Student: The target is endolytic peptidoglycan transglycosylase RlpA from Hyphomicrobiales: MTQITHRAPAATLLLLALGLAACGSGPRQCGKASWYELTSRTASGEYANPEAMTAAHRSLPFGTKVEVQNLRNGRTAVVRINDRGPYGGGRVIDVTRAAADRLGFRRDGIAPVRIRALSGGELRGGSC

The starting nanobody is: QVQLQESGGGLVQPGGSLRLSCAASGFTFSFYVMSWVRQAPGKGLEVVSDISSSTDFTYYADSVRGRFTISRDNAKNTLYLQMNSLKPEDTAVYYCAKLSHGRSELDFDYRGPGTQVTVSS

Predicted starting complex, target first:
Amino acid sequence: MTQITHRAPAATLLLLALGLAACGSGPRQCGKASWYELTSRTASGEYANPEAMTAAHRSLPFGTKVEVQNLRNGRTAVVRINDRGPYGGGRVIDVTRAAADRLGFRRDGIAPVRIRALSGGELRGGSC
Amino acid sequence: QVQLQESGGGLVQPGGSLRLSCAASGFTFSFYVMSWVRQAPGKGLEVVSDISSSTDFTYYADSVRGRFTISRDNAKNTLYLQMNSLKPEDTAVYYCAKLSHGRSELDFDYRGPGTQVTVSS
Repeated sequence: MTQITHRAPAATLLLLALGLAACGSGPRQCGKASWYELTSRTASGEYANPEAMTAAHRSLPFGTKVEVQNLRNGRTAVVRINDRGPYGGGRVIDVTRAAADRLGFRRDGIAPVRIRALSGGELRGGSC
Repeated sequence: QVQLQESGGGLVQPGGSLRLSCAASGFTFSFYVMSWVRQAPGKGLEVVSDISSSTDFTYYADSVRGRFTISRDNAKNTLYLQMNSLKPEDTAVYYCAKLSHGRSELDFDYRGPGTQVTVSS
């Protein structure tokens, strides 16, 4: 029936929470996503593949991994930037058909998204 | 072939309202994102609003949010834009556009001839 009294200080729990929060930080951009299914040569020089997890972005370096979150359904996907654009219409990213399927917006055609660069690059424009 | 025809433009005073319509044919209207885009004198094209194929998602440019409402009637193959609280800066040719899944600025190359909206005293 004897219990052990709590000895863990509240500061220890606080440090663990802060450590977890720092892992996900990065510059962010919000806006509209669309999708495409071309197979032509991209601006990076590789051929577009609608079944790959890749995307176009106006300024991020080619090869940058980007987390995309569909803000309507909460789904996420990671895409690699291999192309340039989109340049208009409030769009911040243009993903492949496979990425749109993973994100759950292929049928709708567009979705509100948050994007976050996972390595390299700086995101500008589009408020969250 | 894709055909889009806008109507409902005209001359209105500031604070007035207009409702634009776009009749669509030559494609399965309910499968596509539809857009209103505008071109003010001496300016490039601006996407005013988008509506998803299911109508579950709409997008508005910041300059029109809260004043304009996009809608569609998939049974009638018709796109609408209700424009309220009109301002002189809303003066433009308004185009109905079909979003394609091509990779270019020409995602709007399926658009109608446009309808003129003029907001002035």

Tutor: Every structure and binding outcome here is computed rather than measured.

Student: Numbering sequentially along each chain, would editing the binder's valine 33 to isoleucine make binding worse or better?

Tutor: Worse, by prediction. Val33 in CDR1 rests against target Gly109 and Ile110, while the isoleucine design cannot be placed reliably. The extra carbon may crowd a close fit.

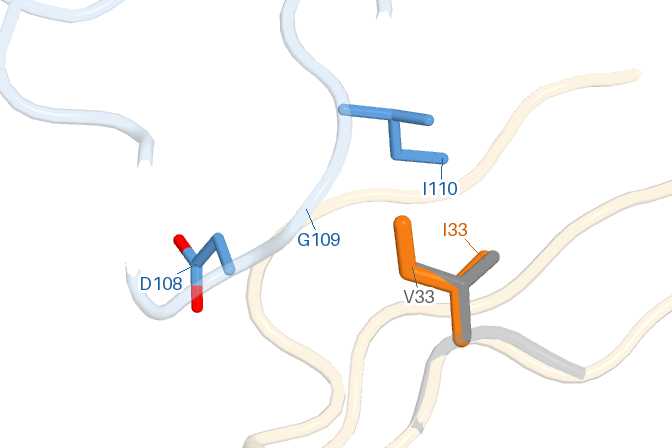
Valine 33 to isoleucine is overlaid on the earlier pose, with the old side chain gray, the new orange, and target Asp108, Gly109 and Ile110 blue. The close-ups each come from a single predicted structure, whose polar contacts are dashed; only those that persist from model to model count as bonds in the text.

Student: Does the glycine 102 to lysine design retain less affinity than the running best?

Tutor: No, it is predicted to hold more, and becomes the running best. Gly102 in CDR3 only grazes target Tyr36 and Leu38, whereas lysine lies against Leu38, plausibly using its hydrocarbon stem.

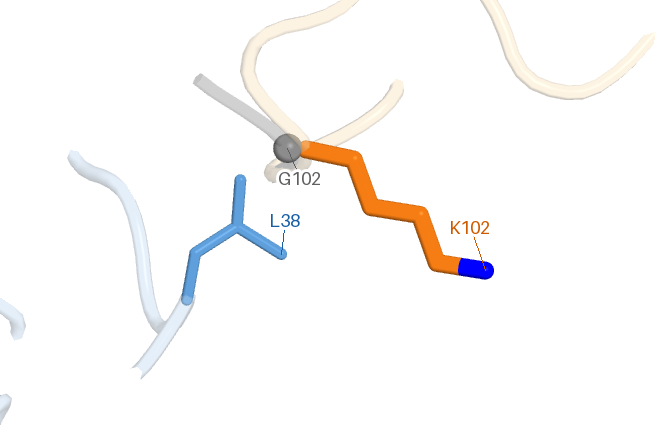
Glycine 102 to lysine is shown beside target Leu38.

Student: How would arginine 103 to methionine change engagement with the target?

Tutor: Modelled engagement is about unchanged, so arginine stays. Methionine gives up salt bridges to target Asp83 and Asp94 but touches Tyr36 and Asp83. Binder Glu105 gains contacts with target Pro86 and Tyr87, which may compensate.

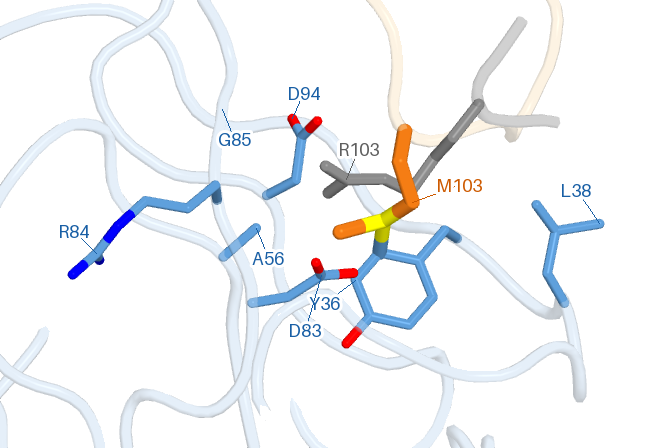
Arginine 103 to methionine is shown with target Tyr36, Asp83, Arg84 and Asp94.

Student: Were the binder to carry leucine 99 to isoleucine and lysine 102 to glycine, how would it fare?

Tutor: Likely worse than the running best, with no dependable pose predicted. Leu99 only skims target Gly109 and Ile110. Removing the lysine that meets target Leu38 is a plausible cause, though either edit could contribute.

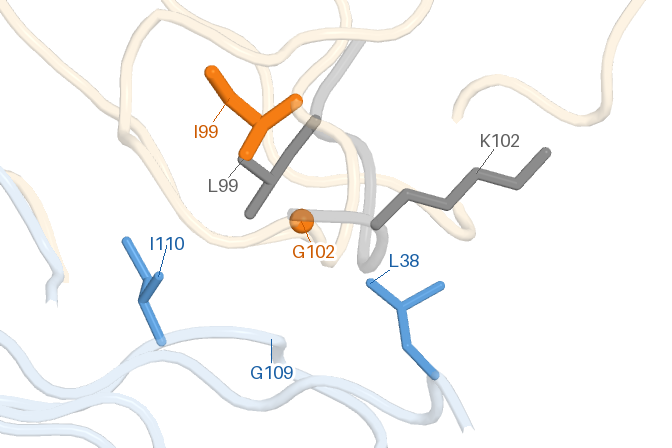
Leucine 99 to isoleucine and lysine 102 to glycine appear with target Leu38, Gly109 and Ile110.

Student: True or false: serine 52 to alanine, serine 53 to alanine and tyrosine 59 to phenylalanine would together favor binding.

Tutor: True, by a large predicted margin, making this the running best. Both CDR2 serines surrender side-chain hydrogen bonds around target Asp108, yet the alanines still nestle against it, and binder Thr55 gains hydrogen bonds to target Arg72 and Asp108. Phe59 keeps target Lys32 and trades Gly89 and Gly90 for Ile110, Ala111 and Pro112, a nonpolar patch that should suit a ring without a hydroxyl.

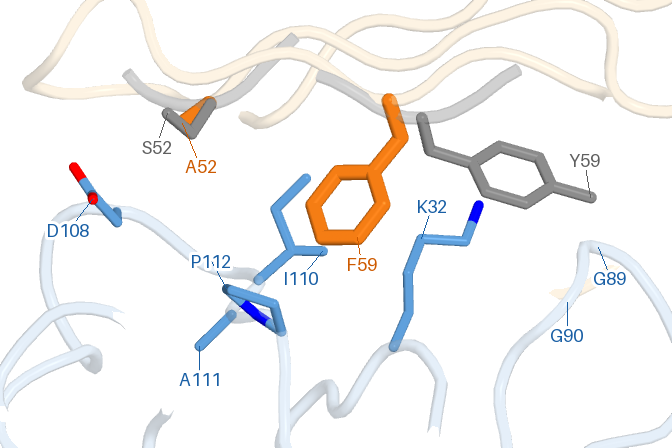
Tyrosine 59 to phenylalanine and serine 52 to alanine appear with target Lys32, Asp108, Ile110 and Pro112.

Student: Do valine 33 to tryptophan, aspartate 50 to tyrosine and phenylalanine 59 to tryptophan cost us anything?

Tutor: Yes, much predicted binding is lost, and no trustworthy pose emerges. All three side chains grow, perhaps overfilling the interface, and tyrosine cannot reproduce Asp50's salt bridge to target Lys32.

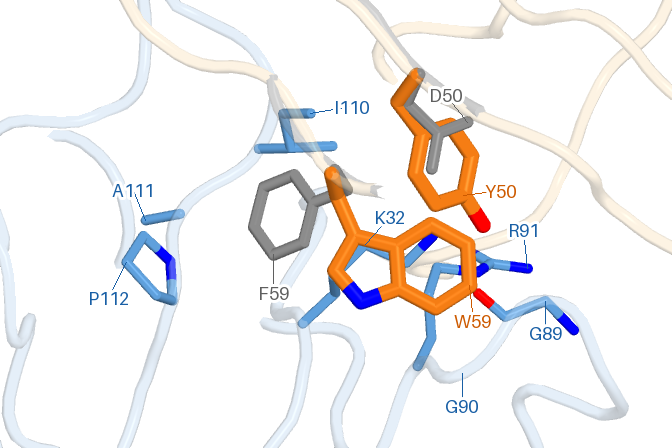
Phenylalanine 59 to tryptophan and aspartate 50 to tyrosine are overlaid on the earlier pose near target Lys32, Arg91 and Ile110.

Student: Hypothetically, would alanine 52 to serine alone make binding worse or better?

Tutor: Far worse, in the prediction. Serine regains its hydrogen bond to target Asp108, but binder Thr55 loses its bonds to target Arg72 and Asp108, and binder Ser54 leaves target Arg107. Alanine seems to let the whole loop sit better.

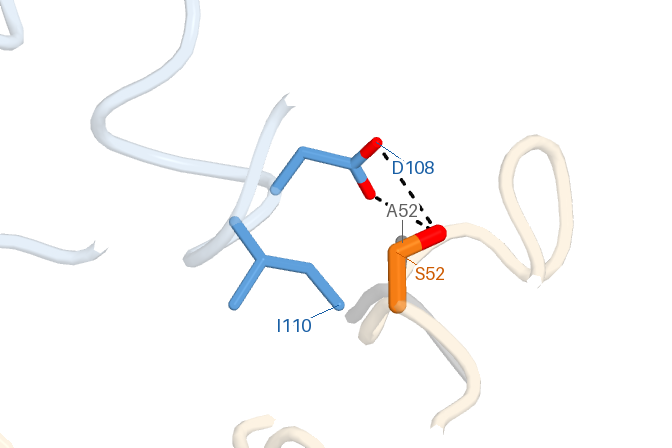
Alanine 52 to serine is shown with target Asp108 and Ile110.

Student: Does a design with alanine 53 to proline and phenylalanine 59 to tyrosine retain less affinity?

Tutor: Yes, far less is predicted. Proline has no amide hydrogen, and the backbone hydrogen bond to target Asp108 disappears. Tyr59 keeps target Lys32 but leaves the nonpolar patch. Either loss could matter.

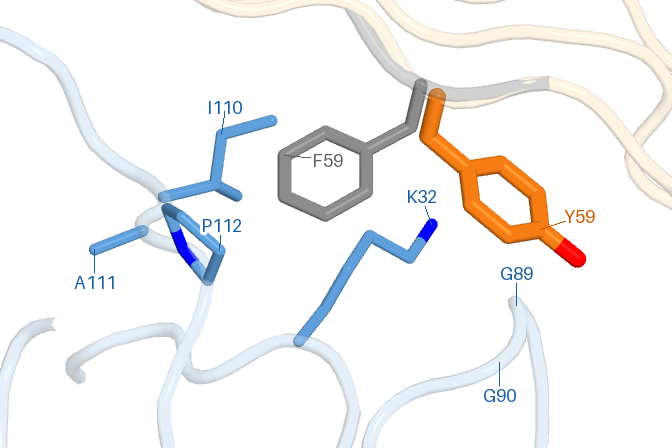
Phenylalanine 59 to tyrosine is shown with target Lys32, Ile110, Ala111 and Pro112.

Student: How would alanine 53 to threonine, phenylalanine 59 to leucine and histidine 101 to phenylalanine change engagement?

Tutor: They greatly weaken modelled engagement. Thr53 bonds to target Arg107's backbone but no longer presses against Asp108, and Leu59 misses target Ala111. Phe101 still touches target Trp35 but lacks histidine's hydrogen bonds to the Trp35 and Glu37 backbones. These effects cannot be separated.

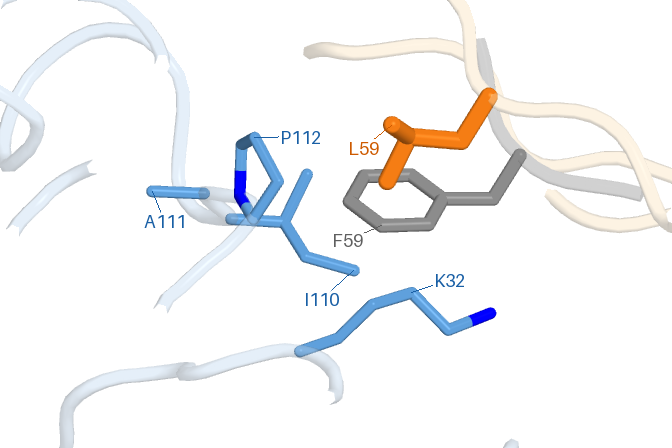
Phenylalanine 59 to leucine is shown with target Lys32, Ile110, Ala111 and Pro112.

Student: Were the binder to carry aspartate 56 to glycine, how would it fare?

Tutor: Likely better, and on that prediction it becomes the running best. Asp56 has no stable contact, and glycine only brushes target Asp108, while binder Asp50 gains contact with target Ile110. Removing a negative charge near Asp108 or relaxing the loop might help, but the contacts leave the reason open.

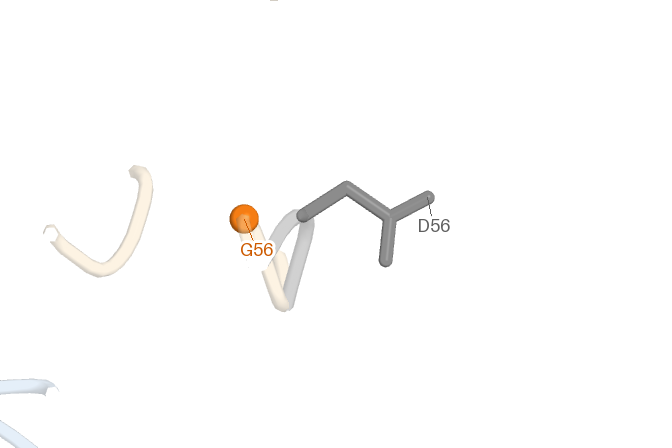
Aspartate 56 to glycine is shown with no target residue near enough to draw.

Student: True or false: phenylalanine 59 to tyrosine with glutamate 105 to serine would favor binding.

Tutor: False; the pair is predicted to disfavor it strongly. Tyr59 loses target Ala111, and the shorter Ser105 no longer reaches target Tyr87, so the cost may be shared.

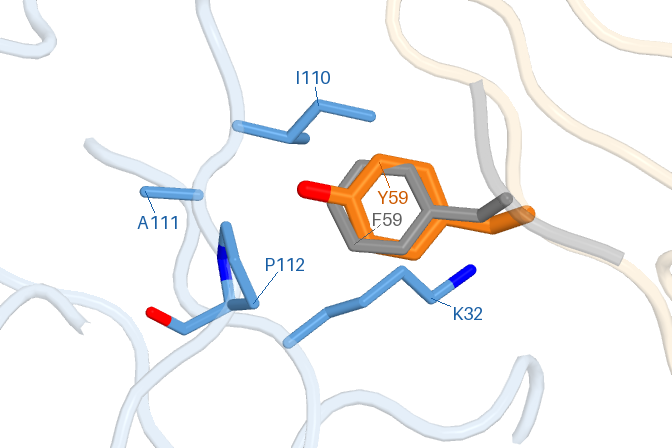
Phenylalanine 59 to tyrosine appears beside target Lys32, Ile110, Ala111 and Pro112.

Student: Do serine 54 to tyrosine and glycine 56 to histidine cost us anything?

Tutor: No, predicted binding improves, and both enter the running best. Tyr54 keeps serine's contacts with target Arg107 and Asp108 and adds a hydrogen bond to Arg107. His56, like glycine, hardly meets Asp108. That points toward tyrosine without isolating it.

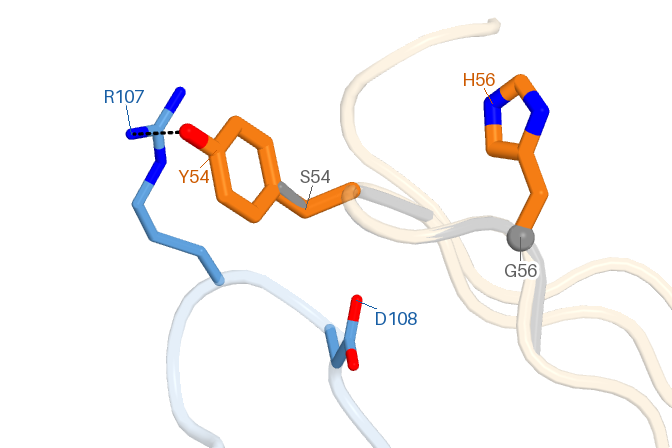
Serine 54 to tyrosine and glycine 56 to histidine appear with target Arg107 and Asp108.

Student: Would valine 33 to histidine make this binder worse or better?

Tutor: Worse, as modelled. Histidine keeps target Ile110 but loses Gly109. As with isoleucine, a larger side chain seems to fit less well than compact valine.

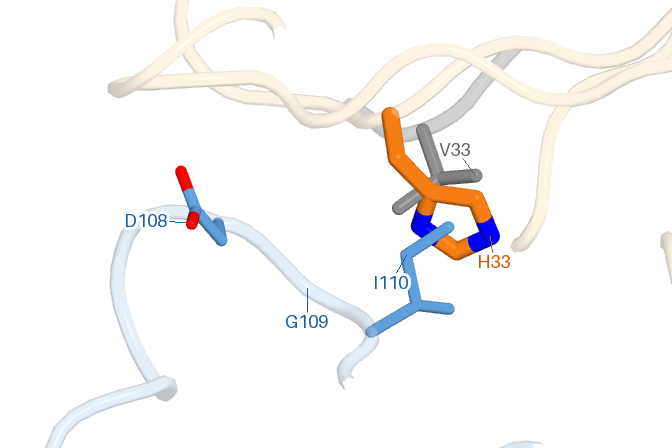
Valine 33 to histidine is shown with target Asp108, Gly109 and Ile110.

Student: Does a design with aspartate 50 to alanine and histidine 101 to proline retain less affinity?

Tutor: Yes, its expected affinity is far lower. Ala50 forfeits the salt bridge to target Lys32. Pro101 stays against target Trp35 but loses the hydrogen bond to its backbone, so two polar anchors go together.

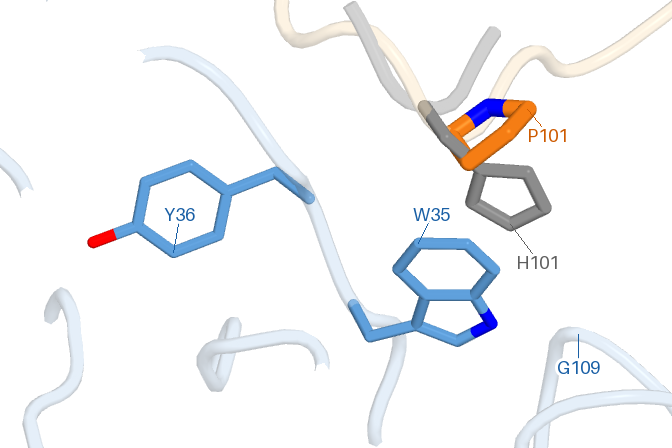
Histidine 101 to proline is shown with target Trp35, Tyr36 and Gly109.

Student: How would aspartate 50 to arginine change engagement?

Tutor: It weakens predicted engagement. Arginine bonds to target Gly89's backbone, but replaces the salt bridge with a positive charge near target Lys32 and Arg91. Repulsion probably outweighs the new bond.

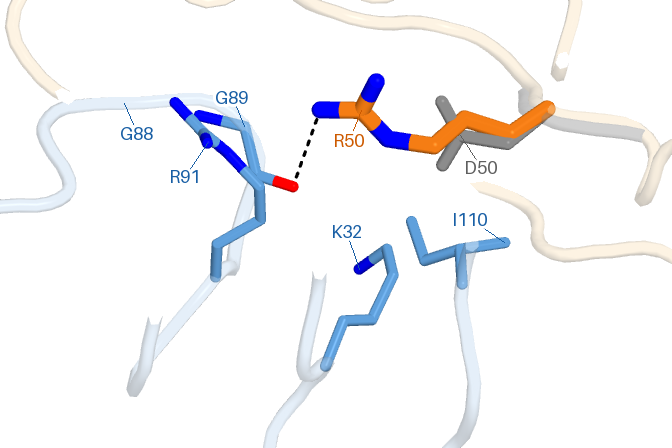
Aspartate 50 to arginine is shown with target Lys32, Gly89, Arg91 and Ile110.

Student: Were it to carry aspartate 50 to tyrosine, alanine 53 to methionine and serine 104 to proline, how would it fare?

Tutor: The prediction is far worse than the running best. Met53 spreads across target Arg107 to Gly109, and Pro104 presses on target Tyr36, Arg84 and Asp94, where serine makes little contact. Tyr50 touches target Lys32 without a salt bridge. The added packing may not repay that loss or any loop strain.

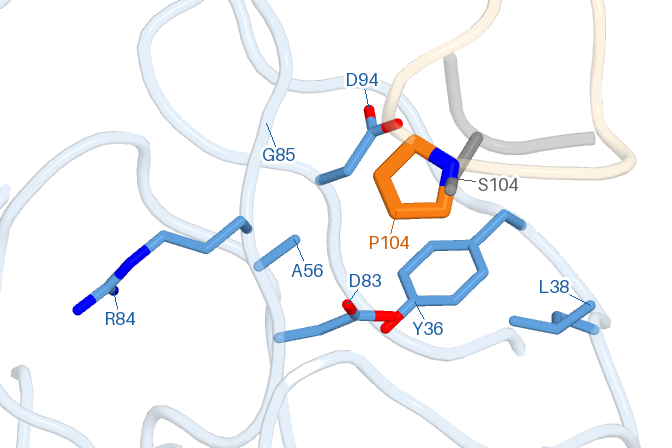
Serine 104 to proline is shown with target Tyr36, Arg84, Gly85 and Asp94.

Student: True or false: valine 33 to isoleucine, tyrosine 54 to asparagine and leucine 106 to histidine would favor binding.

Tutor: False; predicted binding falls sharply, and the pose is too uncertain to interpret. Isoleucine is already unfavorable alone, asparagine removes the ring beside target Arg107, and Leu106 only grazes target Arg91. Each edit's share is unknown.

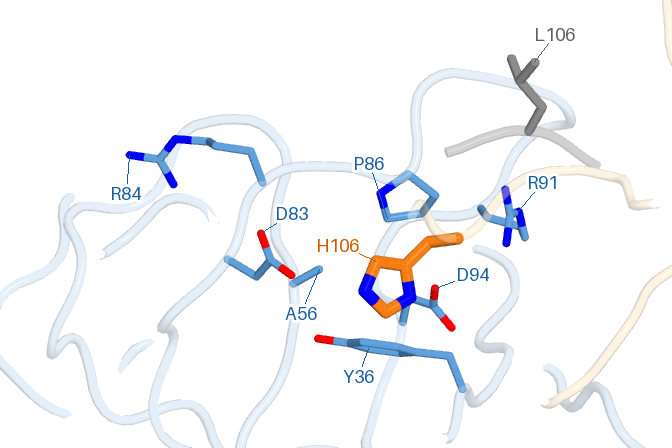
Leucine 106 to histidine is overlaid on the earlier pose near target Arg84, Pro86, Arg91 and Asp94.

Student: Do tyrosine 54 to serine and phenylalanine 59 to tyrosine cost us anything?

Tutor: Yes, a great deal of computed binding. Ser54 lacks the hydrogen bond to target Arg107, and Tyr59 keeps only target Lys32, its hydroxyl perhaps unwelcome on the nonpolar patch.

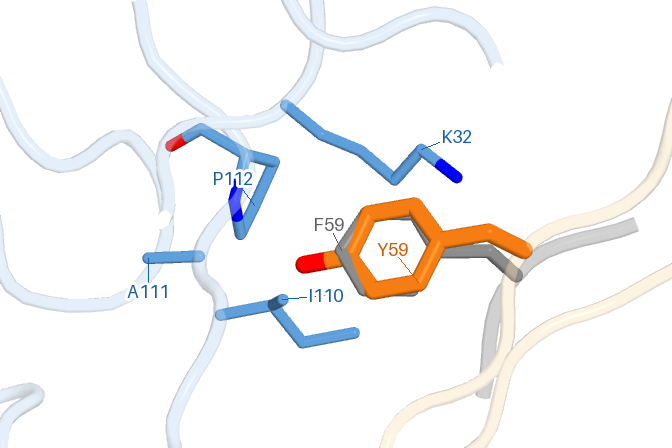
Phenylalanine 59 to tyrosine is drawn with target Lys32, Ile110, Ala111 and Pro112.

Student: Which design ranks highest overall?

Tutor: The one carrying Ala52, Ala53, Tyr54, His56, Phe59 and Lys102, which has a confidently modelled interface and is predicted to bind far better than the start: QVQLQESGGGLVQPGGSLRLSCAASGFTFSFYVMSWVRQAPGKGLEVVSDIAAYTHFTFYADSVRGRFTISRDNAKNTLYLQMNSLKPEDTAVYYCAKLSHKRSELDFDYRGPGTQVTVSS

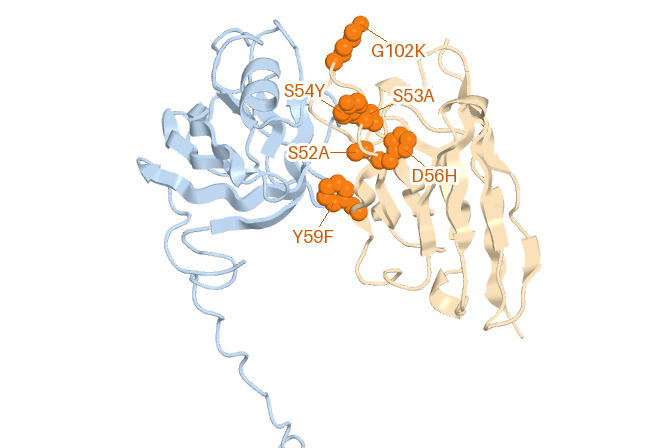
The final complex shows the target in pale blue and the binder in pale orange, with side chains that differ from the start as orange spheres.

Student: What does this target want from a binder?

Tutor: The predictions favor a CDR2 fitted closely to target Arg107 through Pro112. On the binder, that means alanine at 52, the clearest single effect, alongside a small residue at 53 that keeps its backbone hydrogen bond, tyrosine at 54 and phenylalanine at 59, though those three are judged only in combinations. Binder Thr55 and Phe57 meet target Arg72.

They also favor compact valine at 33, an acidic side chain at 50 facing target Lys32, and histidine at 101 bonding to target Trp35. Lysine beats glycine at 102, although its contact is not a steady part of the final interface. They disfavor extra bulk at 33, positive charge at 50, serine at 52 and aspartate at 56, and every design that replaces Phe59 or His101 ranks far lower.